# Side-chain changes in an antibody Fv against a bacterial PH domain

The target, a PH domain-containing protein from Brevundimonas naejangsanensis, posed a problem of mixed chemistry. Its site placed a loop bearing tryptophan and isoleucine among glutamines, serine and lysines, so a binder had to cover nonpolar surface while accommodating polar and charged neighbors. All structures and binding outcomes described here were computed, and none was measured experimentally.

Target sequence: MPTVDEISSQLRQLGGYEKWLGKREIQALTTILWEAEQVTGGVQGLYGSRMGLLVATDRRLIFLDKSMTGRLRVEDFPYDKITSIQYETGWIQGKICIYASGNRADITAITKAQVQPFAETIRARISGGSAPTTTTASAPEDLATKIDRLANLHRTGALSDEEFAAAKAKVLAE

Starting Fv: VH: EVQLEESGGGLVTPGGSLRLSCAASGYTFSDYGMSWVRQTPEKRLEWVAFISDDGSDISYPDTVKGRFTISRDDAKNTLYLQMSSLQSEDTAMYYCTRVKKFSLDYWGRGTTLTVSS VL: QAVVTQESALTTSPGETVTLTCRSSTGAVTTDNLPNWVQEKPDHLFTGLIGAFNTRLAGVPVRFSGSLIGGKAALTITGAQTEDEAIYFCALDHGEHLVFGGGTKLTVL

Modelled complex:
Amino acid sequence: MPTVDEISSQLRQLGGYEKWLGKREIQALTTILWEAEQVTGGVQGLYGSRMGLLVATDRRLIFLDKSMTGRLRVEDFPYDKITSIQYETGWIQGKICIYASGNRADITAITKAQVQPFAETIRARISGGSAPTTTTASAPEDLATKIDRLANLHRTGALSDEEFAAAKAKVLAE
Amino acid sequence: EVQLEESGGGLVTPGGSLRLSCAASGYTFSDYGMSWVRQTPEKRLEWVAFISDDGSDISYPDTVKGRFTISRDDAKNTLYLQMSSLQSEDTAMYYCTRVKKFSLDYWGRGTTLTVSS
Amino acid sequence: QAVVTQESALTTSPGETVTLTCRSSTGAVTTDNLPNWVQEKPDHLFTGLIGAFNTRLAGVPVRFSGSLIGGKAALTITGAQTEDEAIYFCALDHGEHLVFGGGTKLTVL
């Protein structure tokens, strides 16, 4: 069974989600998680009228909330039962929609910046493959990155020698 | 005591520009998102802008998008609203508000913008 | 264009229970709309009361509560007091934007 220390470490690695769960809730997870099950992600959100944590593991999604009496309540969504995951972002909140066997579960009130990375990771798991390693840079391009892209286009034949030289000169003049 | 104090309002002609400021005190400014809300002369409240606690997430309604820019200076505990291409319908009392999760919990006293020819 | 509708005015007496409502033109109000309730008192004094449909904000008296009733957001004041005379706005999240209602003027006689 996963230990309190293992779960806490996994949640800390994911951006400090252990701060949102108390020691008592983490201890409860040791009895809920399967042998060798690993926590791989999590977002805080609202499911119905319950504020809680949507946890991703290597096996399933788990929604956790604390009842008014302080008991941890659990609802799980095994990946093989999920037909799709969709997400939306608005002016302030994000939303994840879980579709399973003709049913729909909406997790709302999610921090916008967390929604897309979390949903994309889970979508890859539902597709039956490892999450693809992203090699696409989404940061603002610097000069070296622009030149490398032009050089790749030239090497593959997409740019002629003259086109490459002209484009390189234009980038350097910026 | 959380306190929010807006300033910089005034009278401008259509097409003009103005920057509003909001001085925050009584809490750790960098821990909270902030928003601007305006009240029109008809007493309608309209959301105008939002900026997240770390500044990475910024949102506007379509009515002001491209004309208004929200920003924050956490070292000075100050929220800003840079407004340009002002129109008569931008006439309102402008309030800065603190955003705790998804709630507008504290509001300033407001500063008045009048756009008139 | 979503429209959020509130009663324009309500009158109550000290000690009475009063409920203000807030509906959306786009359909039934749910927790996804994250209803907020805000109080305006004279001289532009705005105070947040309720967020995330039923969360009482810091310093708000326990007589104020938020709920969902019949497809509307509701603010209930249990045992109204004379200082509760104010204008009450609700705000509903419609995804791309936050929409305020027109406000309810509550008179406490």
């Amino acid at each position: 069974m996963p230990t309190v220390d293992e779960i806490s470490s996994q949640l800390r690695q994911l951006g400090g989600y252990e701060k949102w769960l108390g020691k008592r809730e983490i201890q409860a997870l040791t009895t809920i998680l399967w042998e060798a099950e690993q926590v791989t992600g999590g977002v805080q959100g609202l499911y119905g009228s319950r504020m809680g944590l949507l946890v991703a593991t290597d096996r399933r999604l788990i929604f956790l909330d604390k009842s008014m009496t302080g008991r941890l309540r659990v609802e799980d969504f095994p990946y093989d039962k999920i037909t799709s995951i969709q997400y939306e972002t608005g002016w302030i909140q994000g939303k994840i929609c879980i579709y399973a066997s003709g049913n729909r579960a909406d997790i709302t009130a999610i921090t916008k910046a967390q929604v897309q990375p979390f949903a994309e990771t889970i979508r890859a798991r539902i597709s039956g493959g490892s999450a693809p390693t992203t090699t696409t840079a989404s940061a603002p391009e610097d000069l070296a990155t622009k030149i490398d892209r032009l050089a790749n286009l030239h090497r593959t034949g997409a740019l002629s020698d003259e086109e490459f030289a002209a484009a390189k000169a234009k980038v350097l003049a910026e | 005591e959380v306190q929010l104090e807006e300033s910089g309002g005034g009278l401008v002609t259509p097409g003009g520009s103005l920057r509003l400021s909001c001085a925050a005190s009584g809490y750790t400014f960098s821990d909270y998102g902030m928003s601007w809300v305006r009240q029109t002369p008809e007493k309608r409240l309209e959301w105008v802008a939002f900026i997240s606690d770390d500044g990475s997430d910024i949102s506007y309604p379509d009515t002001v998008k491209g004309r208004f820019t929200i920003s924050r200076d956490d070292a000075k505990n100050t929220l800003y609203l840079q407004m340009s291409s002002l129109q008569s319908e931008d006439t309102a009392m402008y309030y800065c508000t603190r955003v705790k999760k998804f709630s507008l919990d504290y509001w300033g006293r407001g500063t008045t913008l009048t756009v008139s020819s | 264009q979503a429209v959020v509708t509130q009663e324009s005015a309500l009158t109550t007496s000290p000690g009475e229970t009063v409920t203000l409502t807030c509906r959306s033109s786009t359909g039934a109000v749910t927790t996804d709309n994250l209803p907020n309730w805000v109080q305006e008192k004279p001289d532009h004094l705005f105070t947040g009361l309720i967020g995330a449909f039923n969360t009482r904000l810091a310093g708000v008296p326990v007589r104020f509560s938020g709920s969902l009733i019949g497809g509307k957001a509701a603010l209930t004041i249990t045992g109204a007091q004379t200082e509760d005379e104010a204008i009450y706005f609700c705000a509903l999240d419609h995804g791309e934007h936050l929409v305020f209602g027109g406000g309810t003027k509550l008179t406490v006689l």

The prefixes H: and L: mark the binder's heavy and light chains, and unprefixed residues belong to the target. Numbering is sequential along each chain and follows no antibody convention. Each candidate was built on, and compared with, the incumbent, meaning the best design up to that point.

## Candidate 1

H:Ser59→His, L:Thr31→Val and L:Phe53→Glu were made together. H:Ser59, in CDR-H2, had packed against Trp91 and hydrogen-bonded to its backbone. L:Thr31, in CDR-L1, had bonded to the Gly48 backbone and, like L:Phe53 in CDR-L2, rested on Ser49.

Predicted association was strongly disfavored relative to the starting design. No reliable pose emerged. Removing hydrogen-bonding hydroxyls or introducing a charge beside Ser49 could have been costly, but the effects were inseparable.

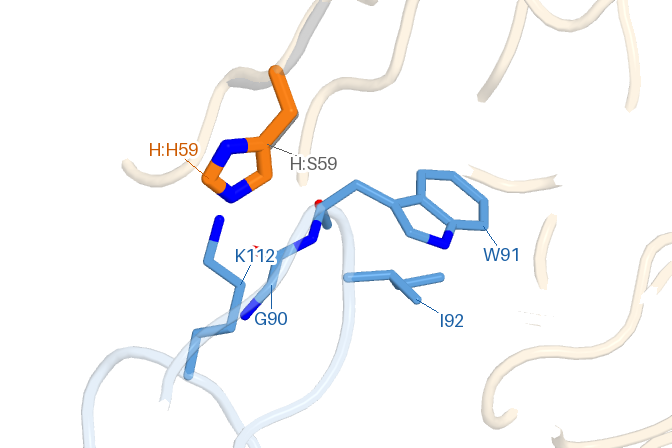
H:Ser59→His is overlaid on the earlier pose near Trp91, Ile92 and Lys112, with the old side chain gray, the new one orange and target residues blue. The close-ups each come from a single predicted structure, whose polar contacts are dashed; the text goes by what most predictions agree on, which may be fewer bonds.

## Candidate 2

L:Asp93→Glu, L:Gly95→Tyr and L:Leu98→Ile all fell in CDR-L3. L:Asp93 had hydrogen-bonded to Trp91 and Gln93, L:Gly95 had made a backbone-to-backbone bond with Trp91, and L:Leu98 had packed against that tryptophan.

The modelled result pointed to a large loss of affinity. The complex could not be placed with confidence. A longer acid and a ring in place of glycine may have crowded the loop around Trp91.

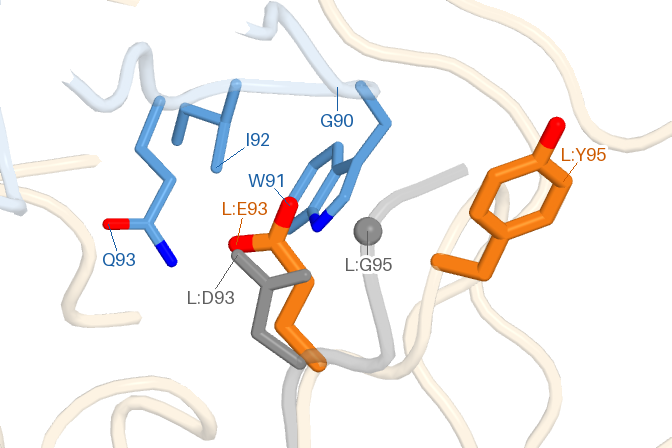
L:Asp93→Glu and L:Gly95→Tyr are overlaid on the earlier pose beside Gly90, Trp91, Ile92 and Gln93.

## Candidate 3

This candidate combined H:Val99→Phe in CDR-H3, L:Phe53→Leu and L:Glu96→Thr in CDR-L3. H:Val99 had only grazed Ile92, L:Phe53 had rested on Ser49, and L:Glu96 had brushed Thr89, Gly90 and Trp91.

The computed verdict was improved binding, and all three mutations entered the incumbent. H:Phe99 packed against Trp91 and Ile92, plausibly filling space that valine left empty. L:Leu53 stayed on Ser49, while L:Thr96 remained peripheral. L:Asn54 gained a hydrogen bond to the Ser49 backbone, and L:Thr31 traded its Gly48 bond for packing on Leu46. No mutation could be credited alone.

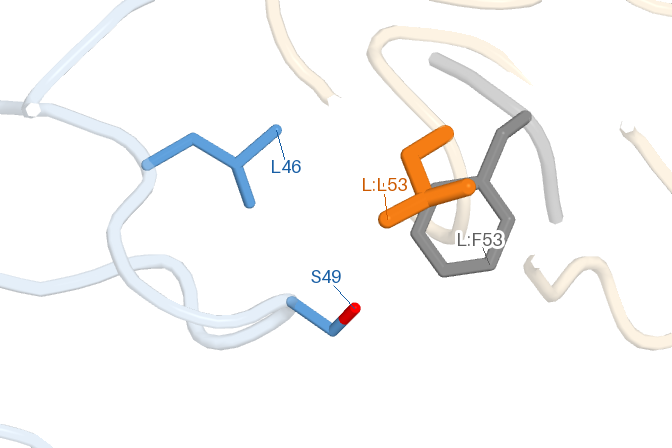
L:Phe53→Leu is shown with Leu46 and Ser49.

## Candidate 4

L:Leu34→Gln altered a CDR-L1 residue that had packed against Gln93 and Ala109.

There was reason to expect much weaker binding. No dependable pose was obtained. The leucine probably covered a close-fitting patch, where an amide would have shed water without finding suitable hydrogen-bond partners.

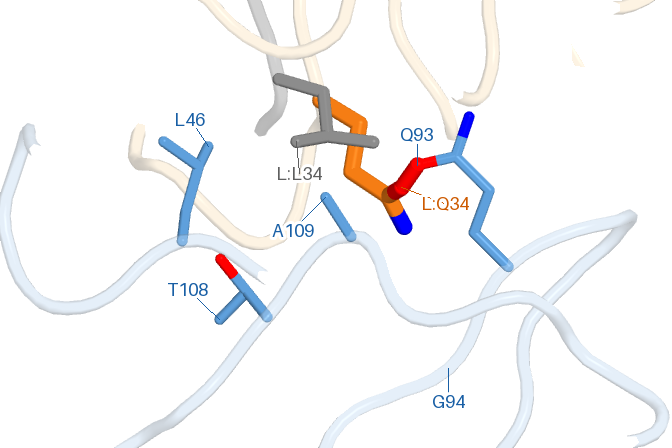
L:Leu34→Gln is shown with Leu46, Gln93, Thr108 and Ala109.

## Candidate 5

L:Gly95→Pro replaced the glycine whose backbone had bonded to that of Trp91.

The variant's predicted affinity decreased. The backbone bond survived, so the contacts did not explain the loss. Proline may have restricted a turn that glycine adopted easily.

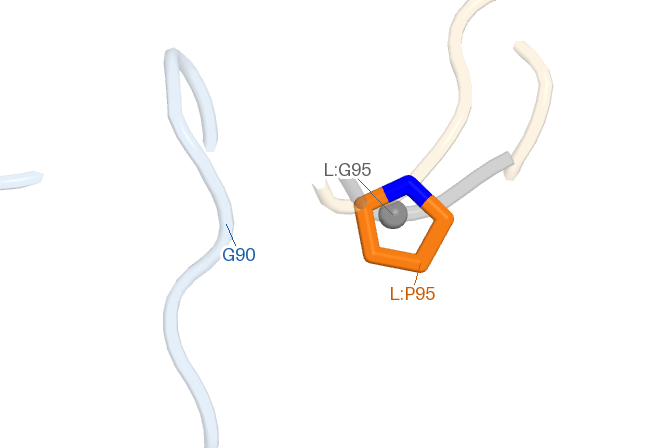
L:Gly95→Pro is shown beside Gly90.

## Candidate 6

H:Lys101→Asp reversed the charge of a CDR-H3 residue that had hydrogen-bonded to Gln44.

Modelled association was disfavored relative to the incumbent. H:Asp101 made no persistent target contact. L:Leu53 shifted from Ser49 to Met51, and both the L:Thr31 contact with Leu46 and the L:Asn54 bond disappeared. A short acid may have been poorly suited to the vicinity of Glu18.

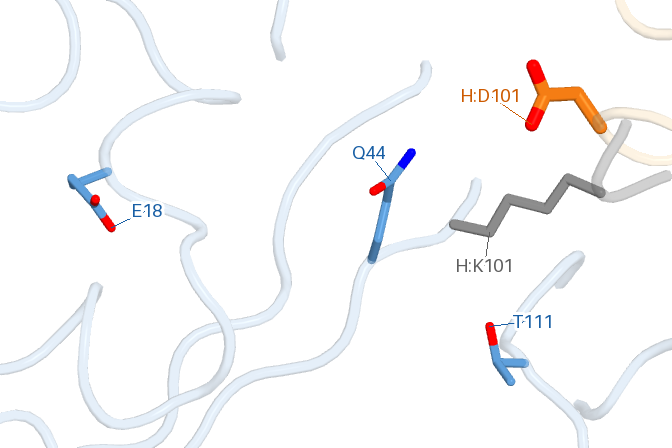
H:Lys101→Asp is shown with Glu18, Gln44 and Thr111.

## Candidate 7

L:Asp32→Tyr in CDR-L1 accompanied L:Gly95→Thr and L:Leu98→Ile. L:Asp32 had formed a salt bridge with Lys95 and a backbone hydrogen bond to Gln93, while the other two residues had engaged Trp91.

The prediction suggested a loss of affinity. L:Tyr32 packed on Lys95, Asp106 and Thr108 and bonded to Lys95 through its backbone. L:Thr95 added hydrogen bonds to Glu88 and Lys95, and L:Ile98 reached both Trp91 and Ile92. These additions perhaps failed to repay the loss of the salt bridge and of the bond between L:Asp93 and Trp91.

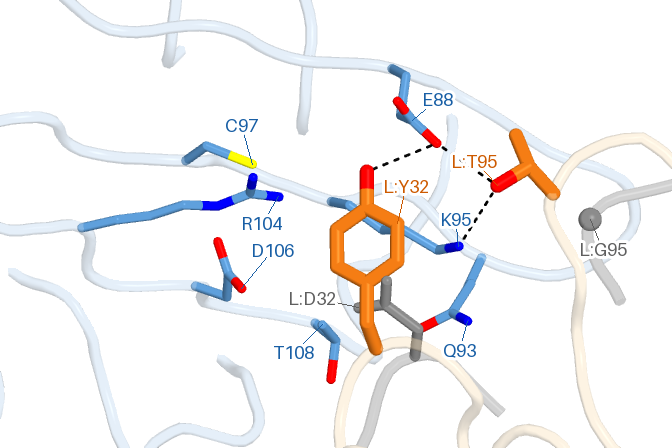
L:Asp32→Tyr and L:Gly95→Thr are shown with Glu88, Gln93, Lys95, Asp106 and Thr108.

## Candidate 8

L:Leu53→Phe was combined with L:His97→Asn and L:Leu98→Asn in CDR-L3. L:Leu53 had rested on Ser49, L:His97 had grazed Trp91, and L:Leu98 had packed against it.

The computed verdict was reduced binding. Each replacement kept its predecessor's contact, and L:Asn98 formed no hydrogen bond to Trp91. H:Trp47, H:Ser59 and H:Pro61 gained contacts, but L:Asn54 lost its bond to Ser49 and L:Asp93 its bond to Trp91. The restored ring may have disturbed CDR-L2, although it was not tested alone.

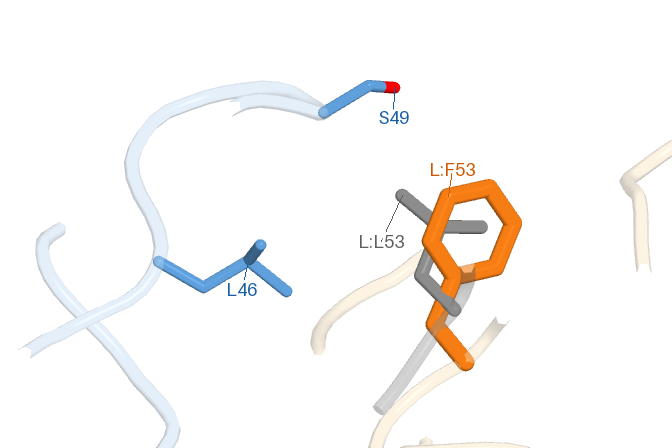
L:Leu53→Phe is shown with Leu46 and Ser49.

## Candidate 9

L:Leu53→Tyr was the sole change, again at the leucine resting on Ser49.

Binding was expected to be weaker. Tyrosine still packed on Ser49, but the neighboring L:Asn54 bond was lost. That bond had also been absent with L:Phe53, suggesting that an aromatic ring here kept CDR-L2 from settling against the target backbone.

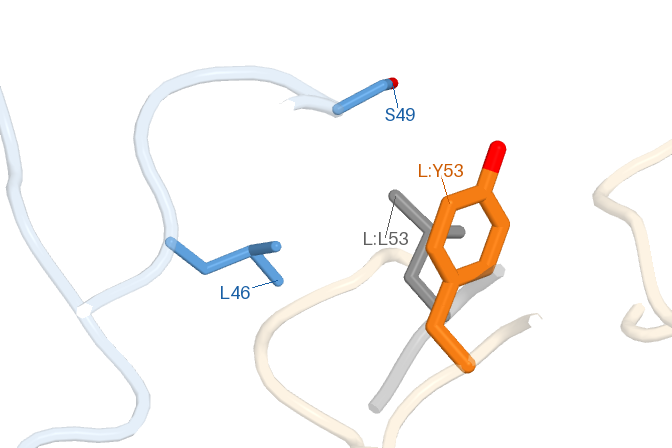
L:Leu53→Tyr is shown with Leu46 and Ser49.

## Candidate 10

H:Phe102→Asn replaced a CDR-H3 ring that had packed against Ile92, Gln93, Ala109 and Ile110.

Predicted affinity decreased sharply. The variant yielded no trustworthy pose. A small polar amide presumably could not cover this largely nonpolar surface, which implicated the phenylalanine as an anchor.

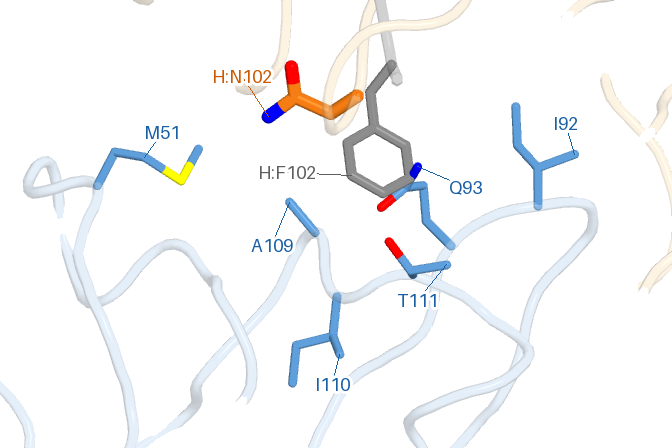
H:Phe102→Asn is shown with Ile92, Gln93, Ala109 and Ile110.

## Candidate 11

H:Lys101→Tyr, L:His97→Asp and L:Leu98→Asn were introduced together. The lysine had bonded to Gln44, the histidine had grazed Trp91, and the leucine had packed against Trp91.

Modelled association was favored over the incumbent, and all three mutations were carried forward. H:Tyr101 and L:Asp97 only brushed Gln44 and Trp91, respectively, whereas L:Asn98 both packed on Trp91 and hydrogen-bonded to it. H:Ser59 bonded to Lys112, and the framework residues H:Trp47 and H:Pro61 gained packing on Ile92 and Trp91, respectively. H:Phe50 and L:Asp93 lost their Trp91 contacts. The new asparagine bond may have helped, but candidate 8 showed that this substitution did not guarantee it.

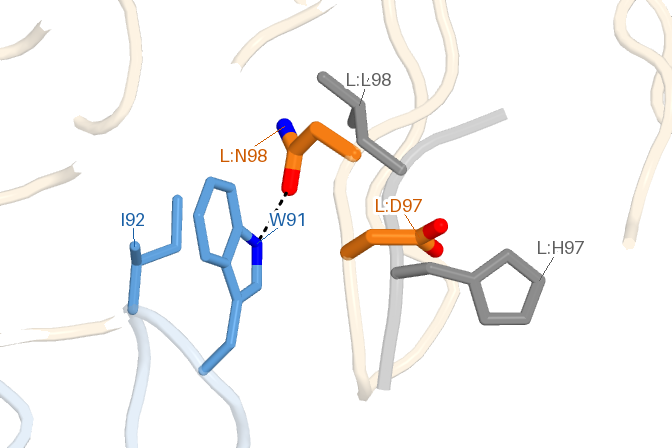
L:Leu98→Asn and L:His97→Asp are shown with Trp91 and Ile92.

## Candidate 12

This candidate carried H:Phe99→Ile, L:Leu34→Tyr and L:Gly95→Arg. H:Phe99 had packed on Ile92, L:Leu34 had covered Gln93 and Ala109, and L:Gly95 had bonded to the Trp91 backbone.

The calculation indicated a large loss of affinity. H:Ile99 had no stable target contact. L:Tyr34 added packing on Thr108 and a bond to the Gly94 backbone, and L:Arg95 retained the backbone bond. However, L:Asp32 lost its Gln93 bond and approached the like-charged Glu88. Lost packing and added bulk may together have displaced the interface.

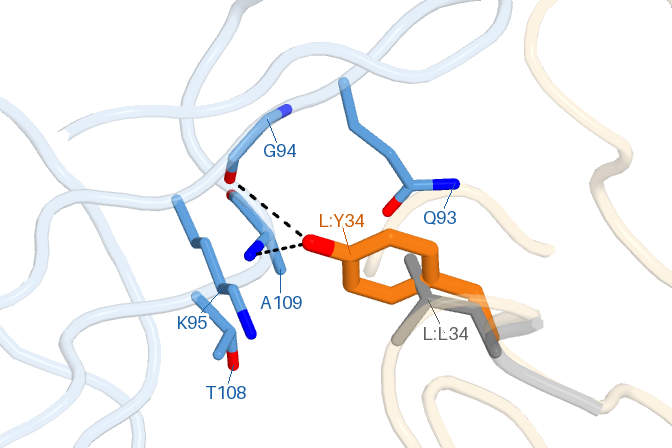
L:Leu34→Tyr is shown near Gln93, Gly94, Thr108 and Ala109, with the old binder overlaid on the new pose.

## Candidate 13

H:Tyr101→Lys, L:Thr96→Glu and L:Asn98→Leu restored three starting residues. H:Tyr101 had brushed Gln44, L:Thr96 had brushed Trp91, and L:Asn98 had packed on and bonded to Trp91.

The computed verdict was reduced binding. H:Lys101 did not recover its Gln44 bond, L:Glu96 stayed marginal, and L:Leu98 offered packing alone. H:Phe50 regained Trp91, but the contacts that H:Trp47, H:Ser59 and H:Pro61 had acquired vanished. This was consistent with a useful role for L:Asn98, without isolating it.

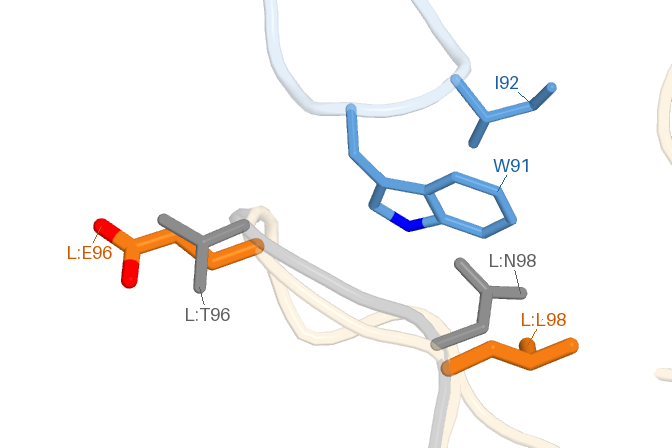
L:Asn98→Leu and L:Thr96→Glu are shown with Trp91 and Ile92.

## Candidate 14

H:Phe50→Leu in CDR-H2 joined H:Phe102→Leu and L:Thr31→Gln. Both phenylalanines had packed on Ile92, with H:Phe102 also covering Gln93, Ala109 and Ile110. L:Thr31 had rested on Leu46.

Much weaker binding was expected. The replacements kept most of those contacts, although H:Leu102 exchanged Ile110 for Thr111. L:Leu53 and L:Asn54 disengaged from Ser49, and L:Asn98 lost its hydrogen bond. Leucines may have reached the same partners without reproducing the fit of flat rings.

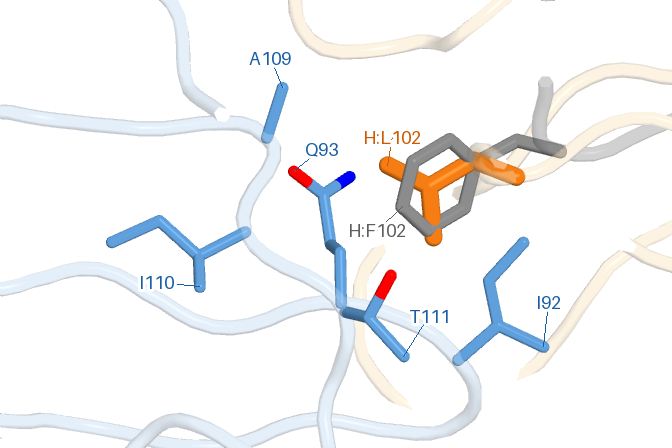
H:Phe102→Leu is shown near Ile92, Ala109, Ile110 and Thr111, with the old binder overlaid on the new pose.

## Candidate 15

L:Ala52→Gly and L:Asn54→Ser in CDR-L2 were combined with L:Asp93→Asn. L:Ala52 had grazed Leu46 and Met51, L:Asn54 had bonded to the Ser49 backbone, and L:Asp93 had bonded to Gln93.

Predicted affinity fell steeply. No convincing pose was found. Although each change looked conservative, together they may have loosened CDR-L2 and compromised hydrogen bonding to Ser49 and Gln93.

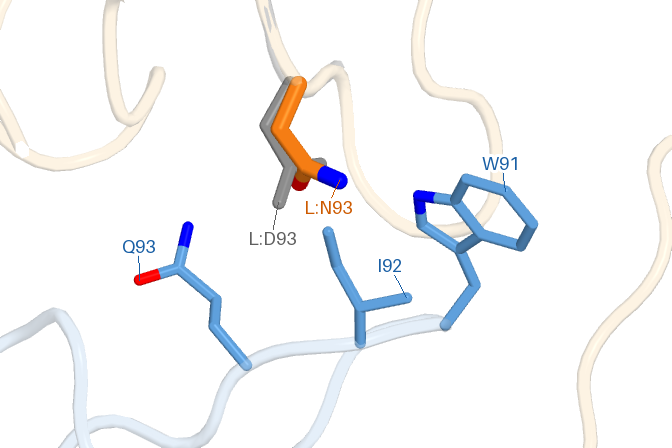
L:Asp93→Asn is overlaid on the earlier pose beside Trp91, Ile92 and Gln93.

## Candidate 16

H:Phe50→Met, H:Asp53→Ile and H:Phe102→Tyr were made together. H:Phe50 had packed on Ile92, H:Asp53 in CDR-H2 had formed a salt bridge with Lys19, and H:Phe102 had covered Ile92, Gln93, Ala109 and Ile110.

Modelled association was strongly disfavored relative to the incumbent. The binding pose was too uncertain to interpret. Losing one ring and burying a hydroxyl on the other were possible causes, and the share owed to H:Ile53 was unknown.

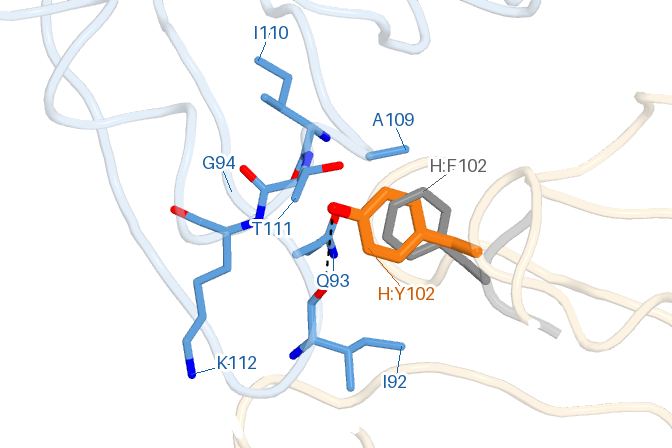
H:Phe102→Tyr is shown with Ile92, Gln93, Ala109, Ile110 and Thr111.

## Candidate 17

H:Asp53→Pro, made alone, replaced the aspartate that had paired with Lys19.

The prediction pointed to a gain in affinity, and the mutation was retained. H:Pro53 and H:Phe50 both packed on Tyr17, while H:Asp31 in CDR-H1 took over the salt bridge with Lys19. Proline probably supplied a rigid nonpolar face for the tyrosine ring, at little cost because the lysine found another partner.

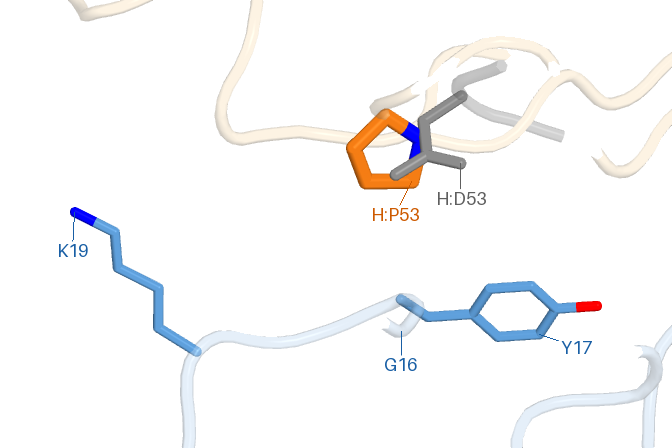
H:Asp53→Pro is shown with Gly16, Tyr17 and Lys19.

## The final design and what the predictions favored

Candidate 17 was the best design overall, with a confidently modelled interface and far better predicted binding than the start. It carried H:Asp53→Pro, H:Val99→Phe, H:Lys101→Tyr, L:Phe53→Leu, L:Glu96→Thr, L:His97→Asp and L:Leu98→Asn.

Final Fv: VH: EVQLEESGGGLVTPGGSLRLSCAASGYTFSDYGMSWVRQTPEKRLEWVAFISPDGSDISYPDTVKGRFTISRDDAKNTLYLQMSSLQSEDTAMYYCTRFKYFSLDYWGRGTTLTVSS VL: QAVVTQESALTTSPGETVTLTCRSSTGAVTTDNLPNWVQEKPDHLFTGLIGALNTRLAGVPVRFSGSLIGGKAALTITGAQTEDEAIYFCALDHGTDNVFGGGTKLTVL

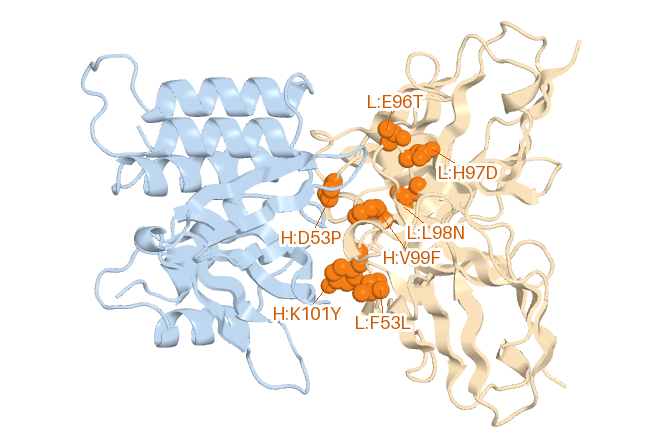
The final complex is shown with the target pale blue, the binder pale orange and side chains differing from the start as orange spheres.

The predictions favored aromatic packing around Ile92 and Tyr17, supplied by H:Phe50, H:Phe99 and H:Phe102, with H:Pro53 also meeting Tyr17. Single mutations supported proline at H:53, phenylalanine over asparagine at H:102, and leucine over glutamine at L:34, beside Gln93 and Ala109. The favored setting for Trp91 combined packing from H:Trp47 and H:Pro61 with hydrogen bonds from H:Ser59, L:Asn98 and the L:Gly95 backbone.

Around this core, the preferred model paired opposite charges: H:Asp31 with Lys19, H:Asp57 with Lys112, L:Asp32 with Lys95, and H:Lys100 with Glu18, which H:Tyr101 also contacted. L:Asp93 bonded to Gln93, and leucine at L:53 appeared to leave room for L:Asn54 to reach the Ser49 backbone.

The predictions disfavored polar amides at H:102 and L:34, aspartate at H:101, an aromatic ring at L:53, and every tested replacement of L:Gly95, although only proline was tried there alone. Added contacts did not ensure better predicted binding when existing packing or hydrogen bonds were lost with them.